# Reading a nanobody interface on a GAF domain

The target, a GAF domain-containing protein from Sphaerotilaceae: MDELTEAGWAMQPAPIPPDDIERLVALWDTGLLDTPPAAVFDRITRSVAVRLRVPMAAVTLVDQHRQWFLSRVGLPMAQTPRDISFCGHAVAQRRPLCVSDTHVDLRFAGNPLVMGPPYIRAYVAVPLMDEAHHALGTLCAMDNRVRDFSANEQQLLQRYARALQQLILR

The starting nanobody (VHH): QVQLVESGGGLVQVGGSLRLSCVVSGSTFGISAMGWYRQAPGKRREMVADISSSGRTIYAGSVKGRFTISRDNAKKTSYLQMNNVKPEDTGVYYCRLIAFGDYWGQGTQVTVSS

Structure prediction before any mutation:
Amino acid sequence: MDELTEAGWAMQPAPIPPDDIERLVALWDTGLLDTPPAAVFDRITRSVAVRLRVPMAAVTLVDQHRQWFLSRVGLPMAQTPRDISFCGHAVAQRRPLCVSDTHVDLRFAGNPLVMGPPYIRAYVAVPLMDEAHHALGTLCAMDNRVRDFSANEQQLLQRYARALQQLILR
Amino acid sequence: QVQLVESGGGLVQVGGSLRLSCVVSGSTFGISAMGWYRQAPGKRREMVADISSSGRTIYAGSVKGRFTISRDNAKKTSYLQMNNVKPEDTGVYYCRLIAFGDYWGQGTQVTVSS
């Protein structure tokens, strides 16, 4: 039983990937953390929210102890602790993460972001990869209702993620 | 309002020990990471040790094996045990809470004398 479970949170903390040190150096080298909002990123997150018809979308960067939102739609906070992040799981597995119902997923059912605001019930994310294949964060969409994201919707998110990667790697 | 209060600083002889404490008022301690940073005069603030909400620790190379970070979630407190201190450990020590925001304490002075 981990410390989060012992603290009363029935969830699994985001795993630490084996390349995390190199990954974090690559992330820090982008210079994007703690920068002000930028229209170029916000246009992508707003488009994702509209096209997937979701109330919440974000560009996340997974820092050492936090996920920080480079862009966000429908989320009231600028960051969360890393251990409770959904996108930390996507970063660790280095492939898309799709959760149709957080209440029946052992990783997330008791997560503070599920049991309290923003009440995430469904989640889909694509990791944002650099040229060395480090997963720096995600492009994600979230709903407060159960949602099966279709293959076409996931492909759309992938296309936005590729555009976003070009902006970040510039 | 999240507040962080450090205590335990002071004068310590080379080779001696100190324990720093950081008490956090706020409801998010158990899911948050804690850190200790230090700043010597004329230098940038540097990380000394971090501890995640799940208890994973990271140390700066200059303190590894001498310093131990710990946390007590029931008391909402982070500790930095400083053993075998060296003159280069002199500085102001700040605790940091990494939660839905980034929060810093006011700092506590540690002075290592021979």
């Amino acid at each position: 039983m981990d410390e989060l479970t012992e603290a009363g949170w029935a969830m699994q903390p985001a795993p630490i990937p084996p390349d995390d040190i190199e990954r974090l150096v690559a992330l820090w080298d982008t210079g994007l953390l703690d920068t002000p909002p930028a229209a170029v990123f916000d246009r992508i997150t707003r488009s994702v929210a509209v096209r997937l018809r979701v109330p919440m979308a974000a560009v996340t960067l997974v820092d050492q102890h936090r996920q920080w939102f480079l862009s966000r739609v429908g989320l009231p906070m600028a960051q969360t602790p890393r251990d409770i992040s959904f996108c930390g799981h996507a970063v660790a597995q280095r492939r898309p993460l799709c959760v149709s119902d957080t209440h029946v997923d052992l990783r997330f059912a008791g997560n503070p972001l599920v049991m309290g605001p923003p009440y995430i019930r469904a989640y889909v994310a694509v990791p944002l990869m650099d040229e060395a294949h480090h997963a720096l964060g995600t492009l994600c969409a979230m709903d407060n209702r159960v949602r099966d994201f279709s293959a076409n919707e996931q492909q759309l998110l992938q296309r936005y993620a590729r555009a976003l990667q070009q902006l970040i790697l510039r | 309002q999240v507040q962080l209060v450090e205590s335990g600083g002071g004068l310590v002889q080379v080779g001696g020990s100190l324990r720093l404490s950081c008490v956090v008022s706020g409801s998010t301690f158990g899911i948050s990471a804690m850190g200790w940073y230090r700043q010597a005069p004329g230098k940038r603030r540097e990380m000394v040790a971090d501890i995640s909400s799940s208890g994973r620790t990271i140390y700066a190379g200059s303190v590894k094996g001498r310093f131990t970070i710990s946390r007590d979630n029931a008391k909402k407190t982070s500790y930095l045990q400083m053993n075998n201190v060296k003159p280069e450990d002199t500085g102001v020590y700040y605790c940091r809470l990494i939660a839905f925001g980034d929060y810093w304490g006011q700092g506590t002075q540690v002075t290592v004398s021979s």

The nanobody's CDR2 loop gathers around target Asp83, CDR3 runs along the strand from Gln79 to Pro81, and CDR1 reaches Trp9 and Ile84. Target His65 lies among the three loops. Residues are numbered sequentially along each chain, not by an antibody scheme.

All structures and shifts in binding here are computed; none was measured. Each mutant is compared with the parent, the best nanobody so far, and every changed residue belongs to the nanobody.

## CDR2 and target Asp83

The first mutant changes Ser53 to Arg. The serine hydrogen-bonds to target Asp83 through both backbone and side chain. This mutant is predicted to bind worse. Arginine only grazes target Trp9 and Asp83, the nanobody shifts, and its Ile31 leaves target Ile84. Opposite charge apparently cannot replace a short, well-placed hydroxyl.

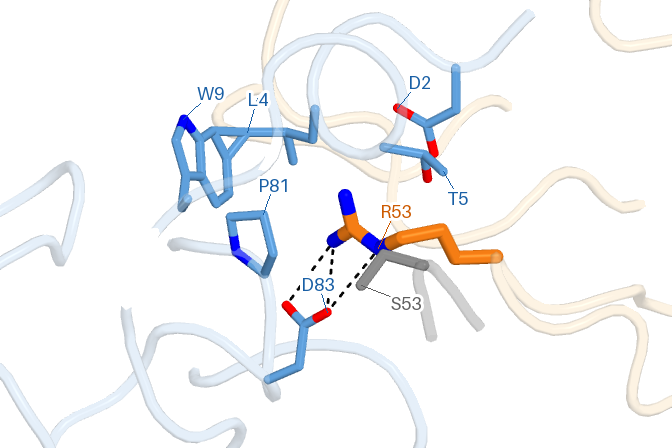
Ser53 to Arg near target Trp9 and Asp83, with the old side chain gray, the new one orange and target residues blue. These views use one predicted model apiece and draw its polar contacts as dashes; the text goes by what most predictions agree on, which may be fewer bonds.

Next door, Ser54, whose backbone bonds to target Asp83, becomes Tyr. Predicted binding is about the same. The ring rests against target Pro13 and Asp83, but nanobody Arg56 loses its salt bridge to Asp83, so gain and loss may cancel.

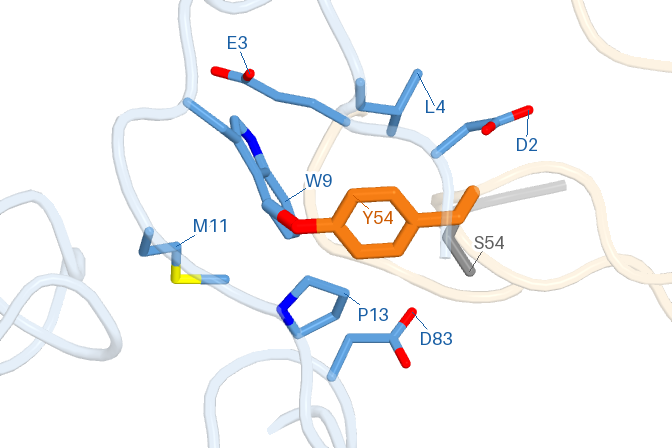
Ser54 to Tyr, with target Pro13 and Asp83.

## Around the target's Pro81 and Ile84

Gly55 to Ser comes paired with Phe100 to Leu. The glycine has no lasting target contact, while the CDR3 phenylalanine lies against target Met77, Thr80, Pro81, Ile84 and Leu113. The pair is predicted to bind far worse, and no reliable complex emerges. Leucine may underfill this largely nonpolar patch, although losing glycine could also strain CDR2.

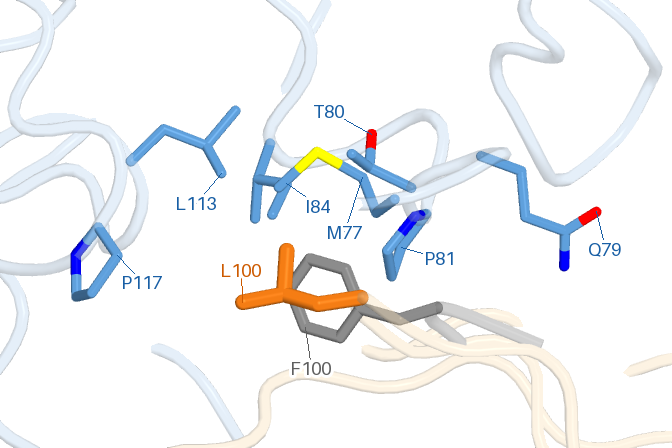
Phe100 to Leu amid target Met77, Thr80, Pro81, Ile84 and Leu113.

Another mutant combines Ser32 to Ile with Arg56 to Val. Ser32 brushes target Pro81; Arg56 leans on target Ile16 and forms the Asp83 salt bridge. Predicted binding is far worse, with no dependable placement on the target. Valine cannot make that bridge and isoleucine may crowd CDR1, but the effects cannot be separated.

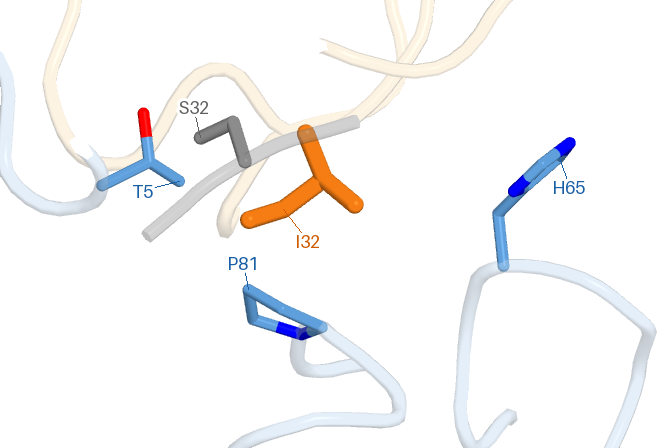
Ser32 to Ile near target His65 and Pro81.

Arg56 to Lys and Phe100 to Met alter the salt-bridging residue and the ring in the nonpolar patch together. The mutant is predicted to bind worse. Lysine keeps target Ile16 but not the bridge, and methionine retains only target Thr80 and Pro81. Matching charge or greasiness seems insufficient without matching shape.

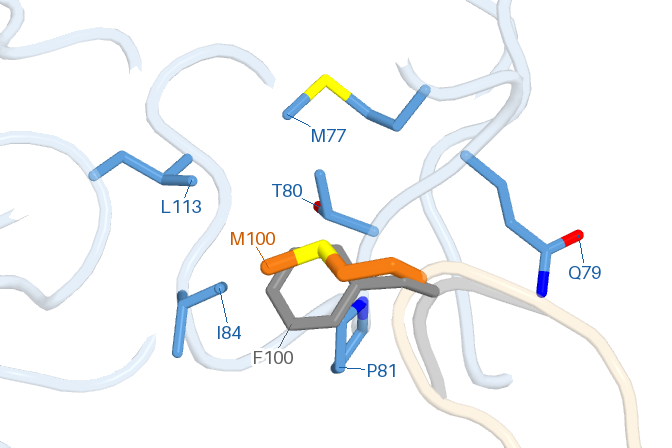
Phe100 to Met, with target Thr80, Pro81 and Ile84.

Ile31, which touches target Trp9, Ile84 and Pro112, now becomes Leu, and the salt-bridging Arg56 also becomes Leu. Binding is again predicted to be worse. Leu31 lets go of Trp9, and Leu56 finds no stable partner. Either loss could be responsible.

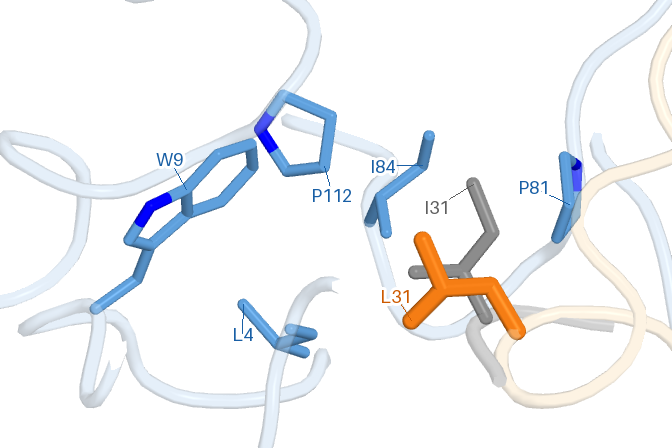
Ile31 to Leu beside target Trp9, Ile84 and Pro112.

In CDR3, Ala99 changes to Pro. The alanine's backbone hydrogen-bonds to target Gln79. This mutant is predicted to bind far worse and has no trustworthy bound structure. Proline lacks an amide hydrogen and restricts the backbone, so it probably disrupts the loop's fit along the target strand.

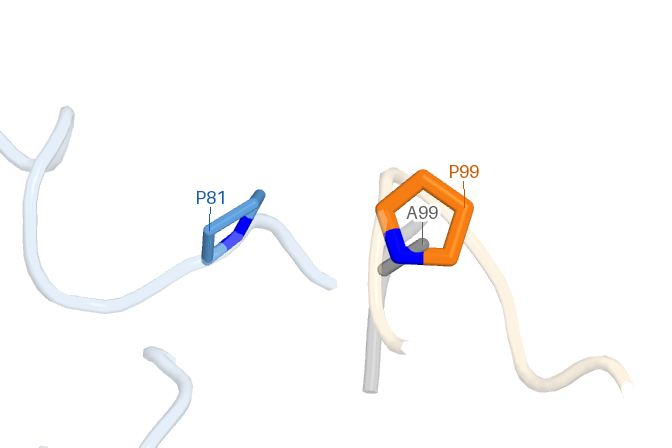
Ala99 to Pro near target Pro81.

Phe100 to Ser, made alone, replaces the ring that spans the target from Met77 to Leu113. The prediction is far worse binding, with no convincing complex. A small polar side chain would leave the patch uncovered. The leucine and methionine mutants, though each carries another change, also fit a need for a broad nonpolar group.

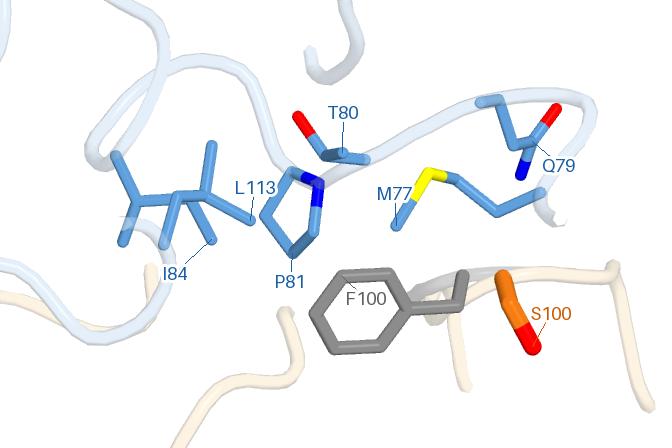
Phe100 to Ser, with target Met77, Pro81, Ile84 and Leu113.

Ala33 to Leu and Ser53 to Tyr enlarge residues that meet target His65 and Asp83, respectively. Together they are predicted to bind far worse, and their placement is uncertain. Crowding at either spot is plausible, as is loss of the serine's hydrogen bond.

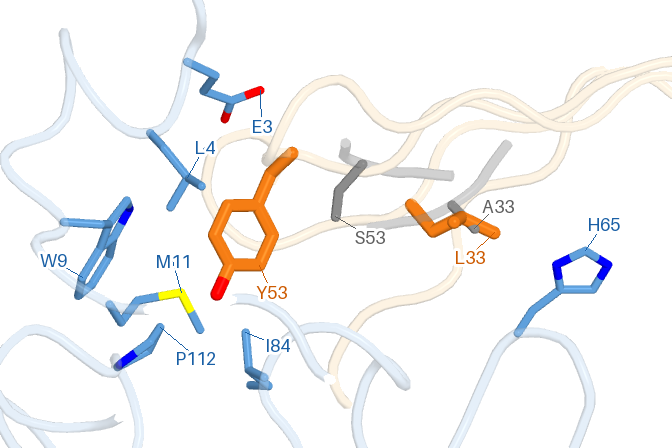
Ala33 to Leu and Ser53 to Tyr, with target Trp9, His65 and Ile84.

## From Gln64 to Gln79 on the target

The next mutant changes Ile58 to Arg and Gly101 to Tyr. Ile58 sits against target Gln64, and the Gly101 backbone bonds to target Gln79. It is predicted to bind better and becomes the parent. Arg58 keeps the Gln64 contact, while Tyr101 covers target Ala78 and hydrogen-bonds to the backbone of target Pro76. Nanobody Phe100 also gains a backbone-to-backbone bond with Gln79. The added contacts suggest tyrosine contributes, but neither change is tested alone.

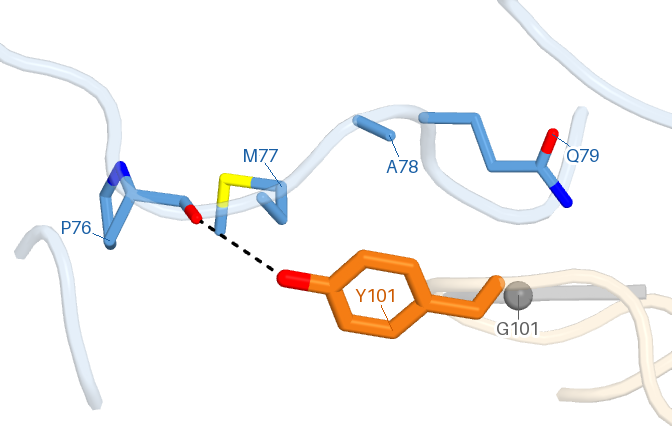
Gly101 to Tyr alongside target Pro76, Met77, Ala78 and Gln79.

On this parent, Ser52 changes to Lys. The serine only lightly contacts target His65 and Asp83. Predicted binding is far worse, and the mutant cannot be placed with confidence. Despite the acid nearby, there may be no room for a long side chain.

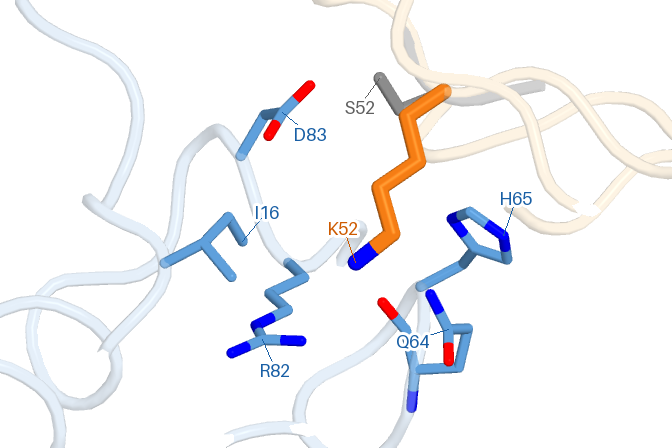
Ser52 to Lys laid onto the parent's pose, near target His65 and Asp83.

The same Ser52 becomes Asp, while Ile98, which rests on target His65 and Arg66, becomes Thr. This mutant is predicted to bind far worse. Asp52 brings a negative charge close to target Asp83, and Thr98 keeps only His65. The nanobody shifts, losing the Ser54 bonds to Asp83 and the Phe100 backbone bond to Gln79. Repulsion is a likely contributor, though reduced packing may matter too.

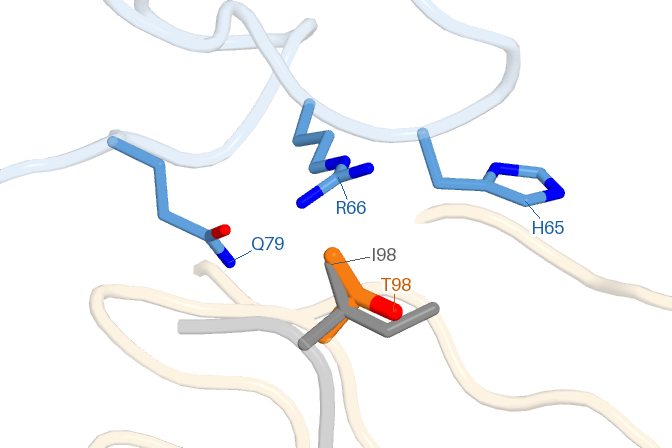
Ile98 to Thr, with target His65, Arg66 and Gln79.

Ala99, with its backbone bond to target Gln79, now changes to Leu. The mutant is predicted to bind better and takes over as parent. The bond survives, and nanobody Tyr101 gains contact with target Met77. Leucine adds no target contact itself, so it may help by settling the loop while keeping the amide hydrogen that proline lacks.

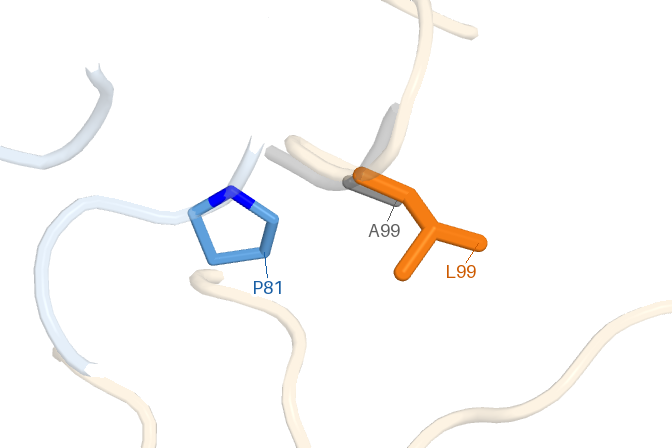
Ala99 to Leu near target Pro81.

## CDR1 and the Gln64 edge

Thr28 to Asn is combined with Arg58 to Phe. Thr28 has no persistent target contact, and Arg58 lies on target Gln64. Predicted binding is essentially unchanged, so the parent stays. Asn28 just skims target Asp2, and phenylalanine takes over the Gln64 contact, leaving the interface much as before.

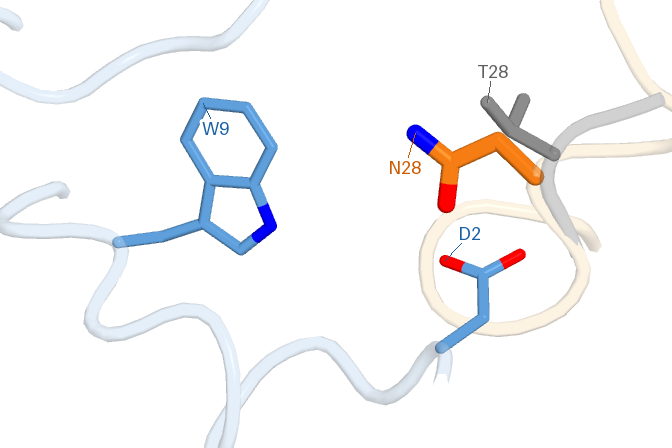
Thr28 to Asn near target Asp2 and Trp9.

Gly30, also without a regular target partner, becomes Arg, again with Arg58 to Phe at target Gln64. This mutant is predicted to bind about as well as the parent. Arg30 grazes target Asp2 and Thr5, and Phe58 holds Gln64. Nanobody Ser52 gains a bond to target Asp83 while Phe100 loses target Ile84, perhaps an even trade.

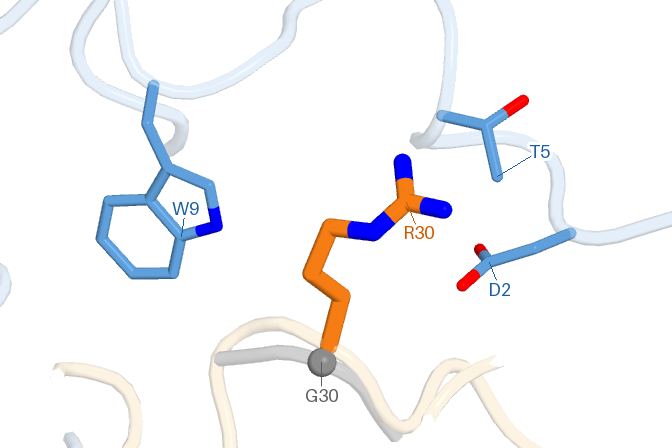
Gly30 to Arg, with target Asp2, Thr5 and Trp9.

Ser32, at the fringe of target Pro81, changes to Trp. Worse binding is predicted. The large ring still hardly meets Pro81, yet contacts rearrange around it. Nanobody Phe29, Ser52 and Ser53 gain contacts with target Trp9, Asp83 and Leu4, respectively. However, Ala33 loses target His65, Ser53 its side-chain bond to Asp83, and Phe100 target Ile84. The bulk seems to unsettle its neighbors.

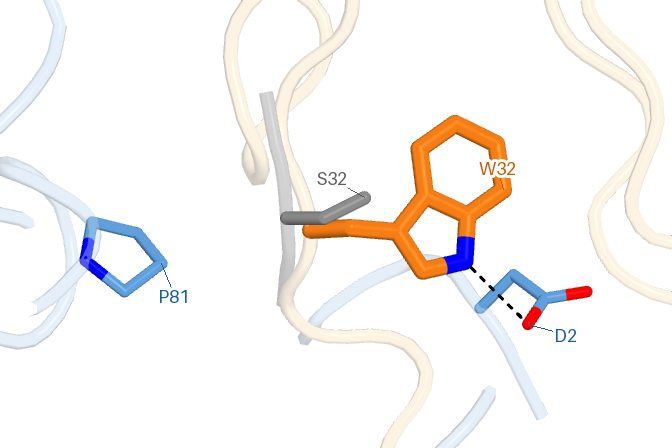
Ser32 to Trp near target Asp2 and Pro81.

Ser32 to Ala, beside target Pro81, is paired with Arg58 to Phe at target Gln64. Predicted binding holds about level. Both contacts persist, although nanobody Asp50 loses its hydrogen bond to target His65. Position 32 appears to need small size more than a hydroxyl.

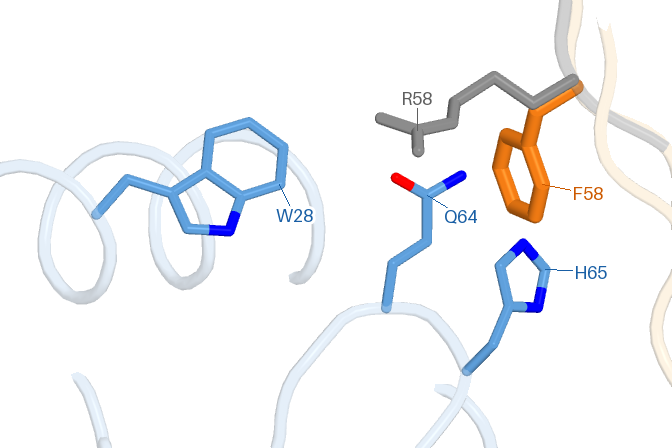
Arg58 to Phe, with target Trp28, Gln64 and His65.

Arg58 to Phe is also made alone, replacing the arginine against target Gln64. The mutant is predicted to bind much like the parent, which is retained. The ring packs on Gln64, while nanobody Leu99 loses its backbone bond to target Gln79. Positive charge at position 58 thus seems dispensable.

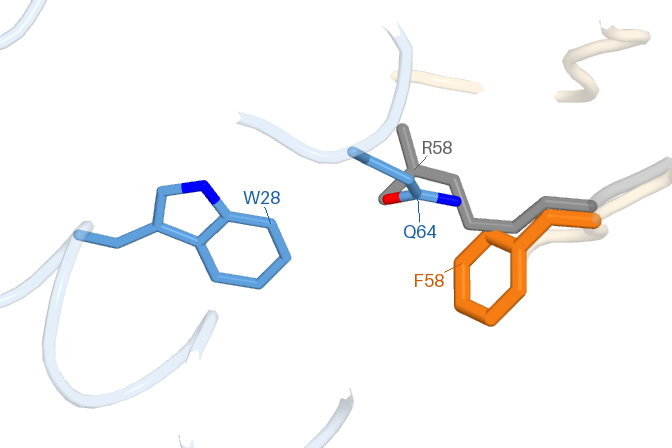
Arg58 to Phe beside target Trp28 and Gln64.

## What this target wants

The best design carries Ile58 to Arg, Ala99 to Leu and Gly101 to Tyr, and is predicted to bind far better than the start, with a confidently modelled interface.

Its sequence: QVQLVESGGGLVQVGGSLRLSCVVSGSTFGISAMGWYRQAPGKRREMVADISSSGRTRYAGSVKGRFTISRDNAKKTSYLQMNNVKPEDTGVYYCRLILFYDYWGQGTQVTVSS

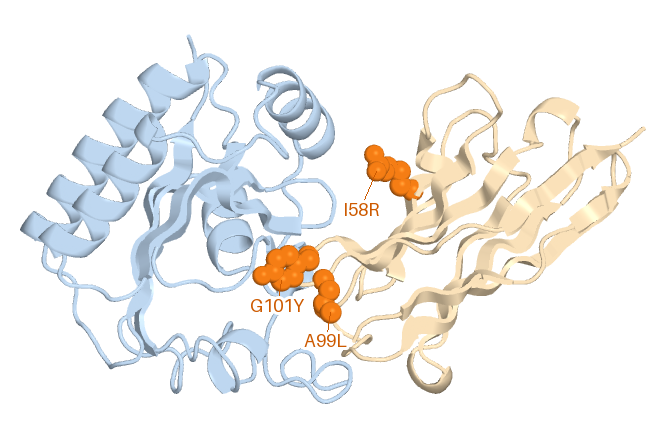
The whole final complex, with the target pale blue, the nanobody pale orange and side chains that differ from the start as orange spheres.

The predictions favor a CDR3 whose backbone bonds to target Gln79, with Leu99 followed by Phe100 in the nonpolar patch and Tyr101 across target Pro76 to Ala78. Around target Asp83, they favor small serines at nanobody positions 52 and 53, with Arg56 supplying the salt bridge. The favored design also keeps Ile31 against target Trp9 and Ile84, and Ala33, Asp50 and Ile98 against target His65, though none of these is tested alone.

Nanobody positions 28, 30, 54 and 58 look more tolerant. The predictions argue against proline at 99, a small polar residue at 100, bulk at 32, 52 or 53, and probably a negative charge next to target Asp83.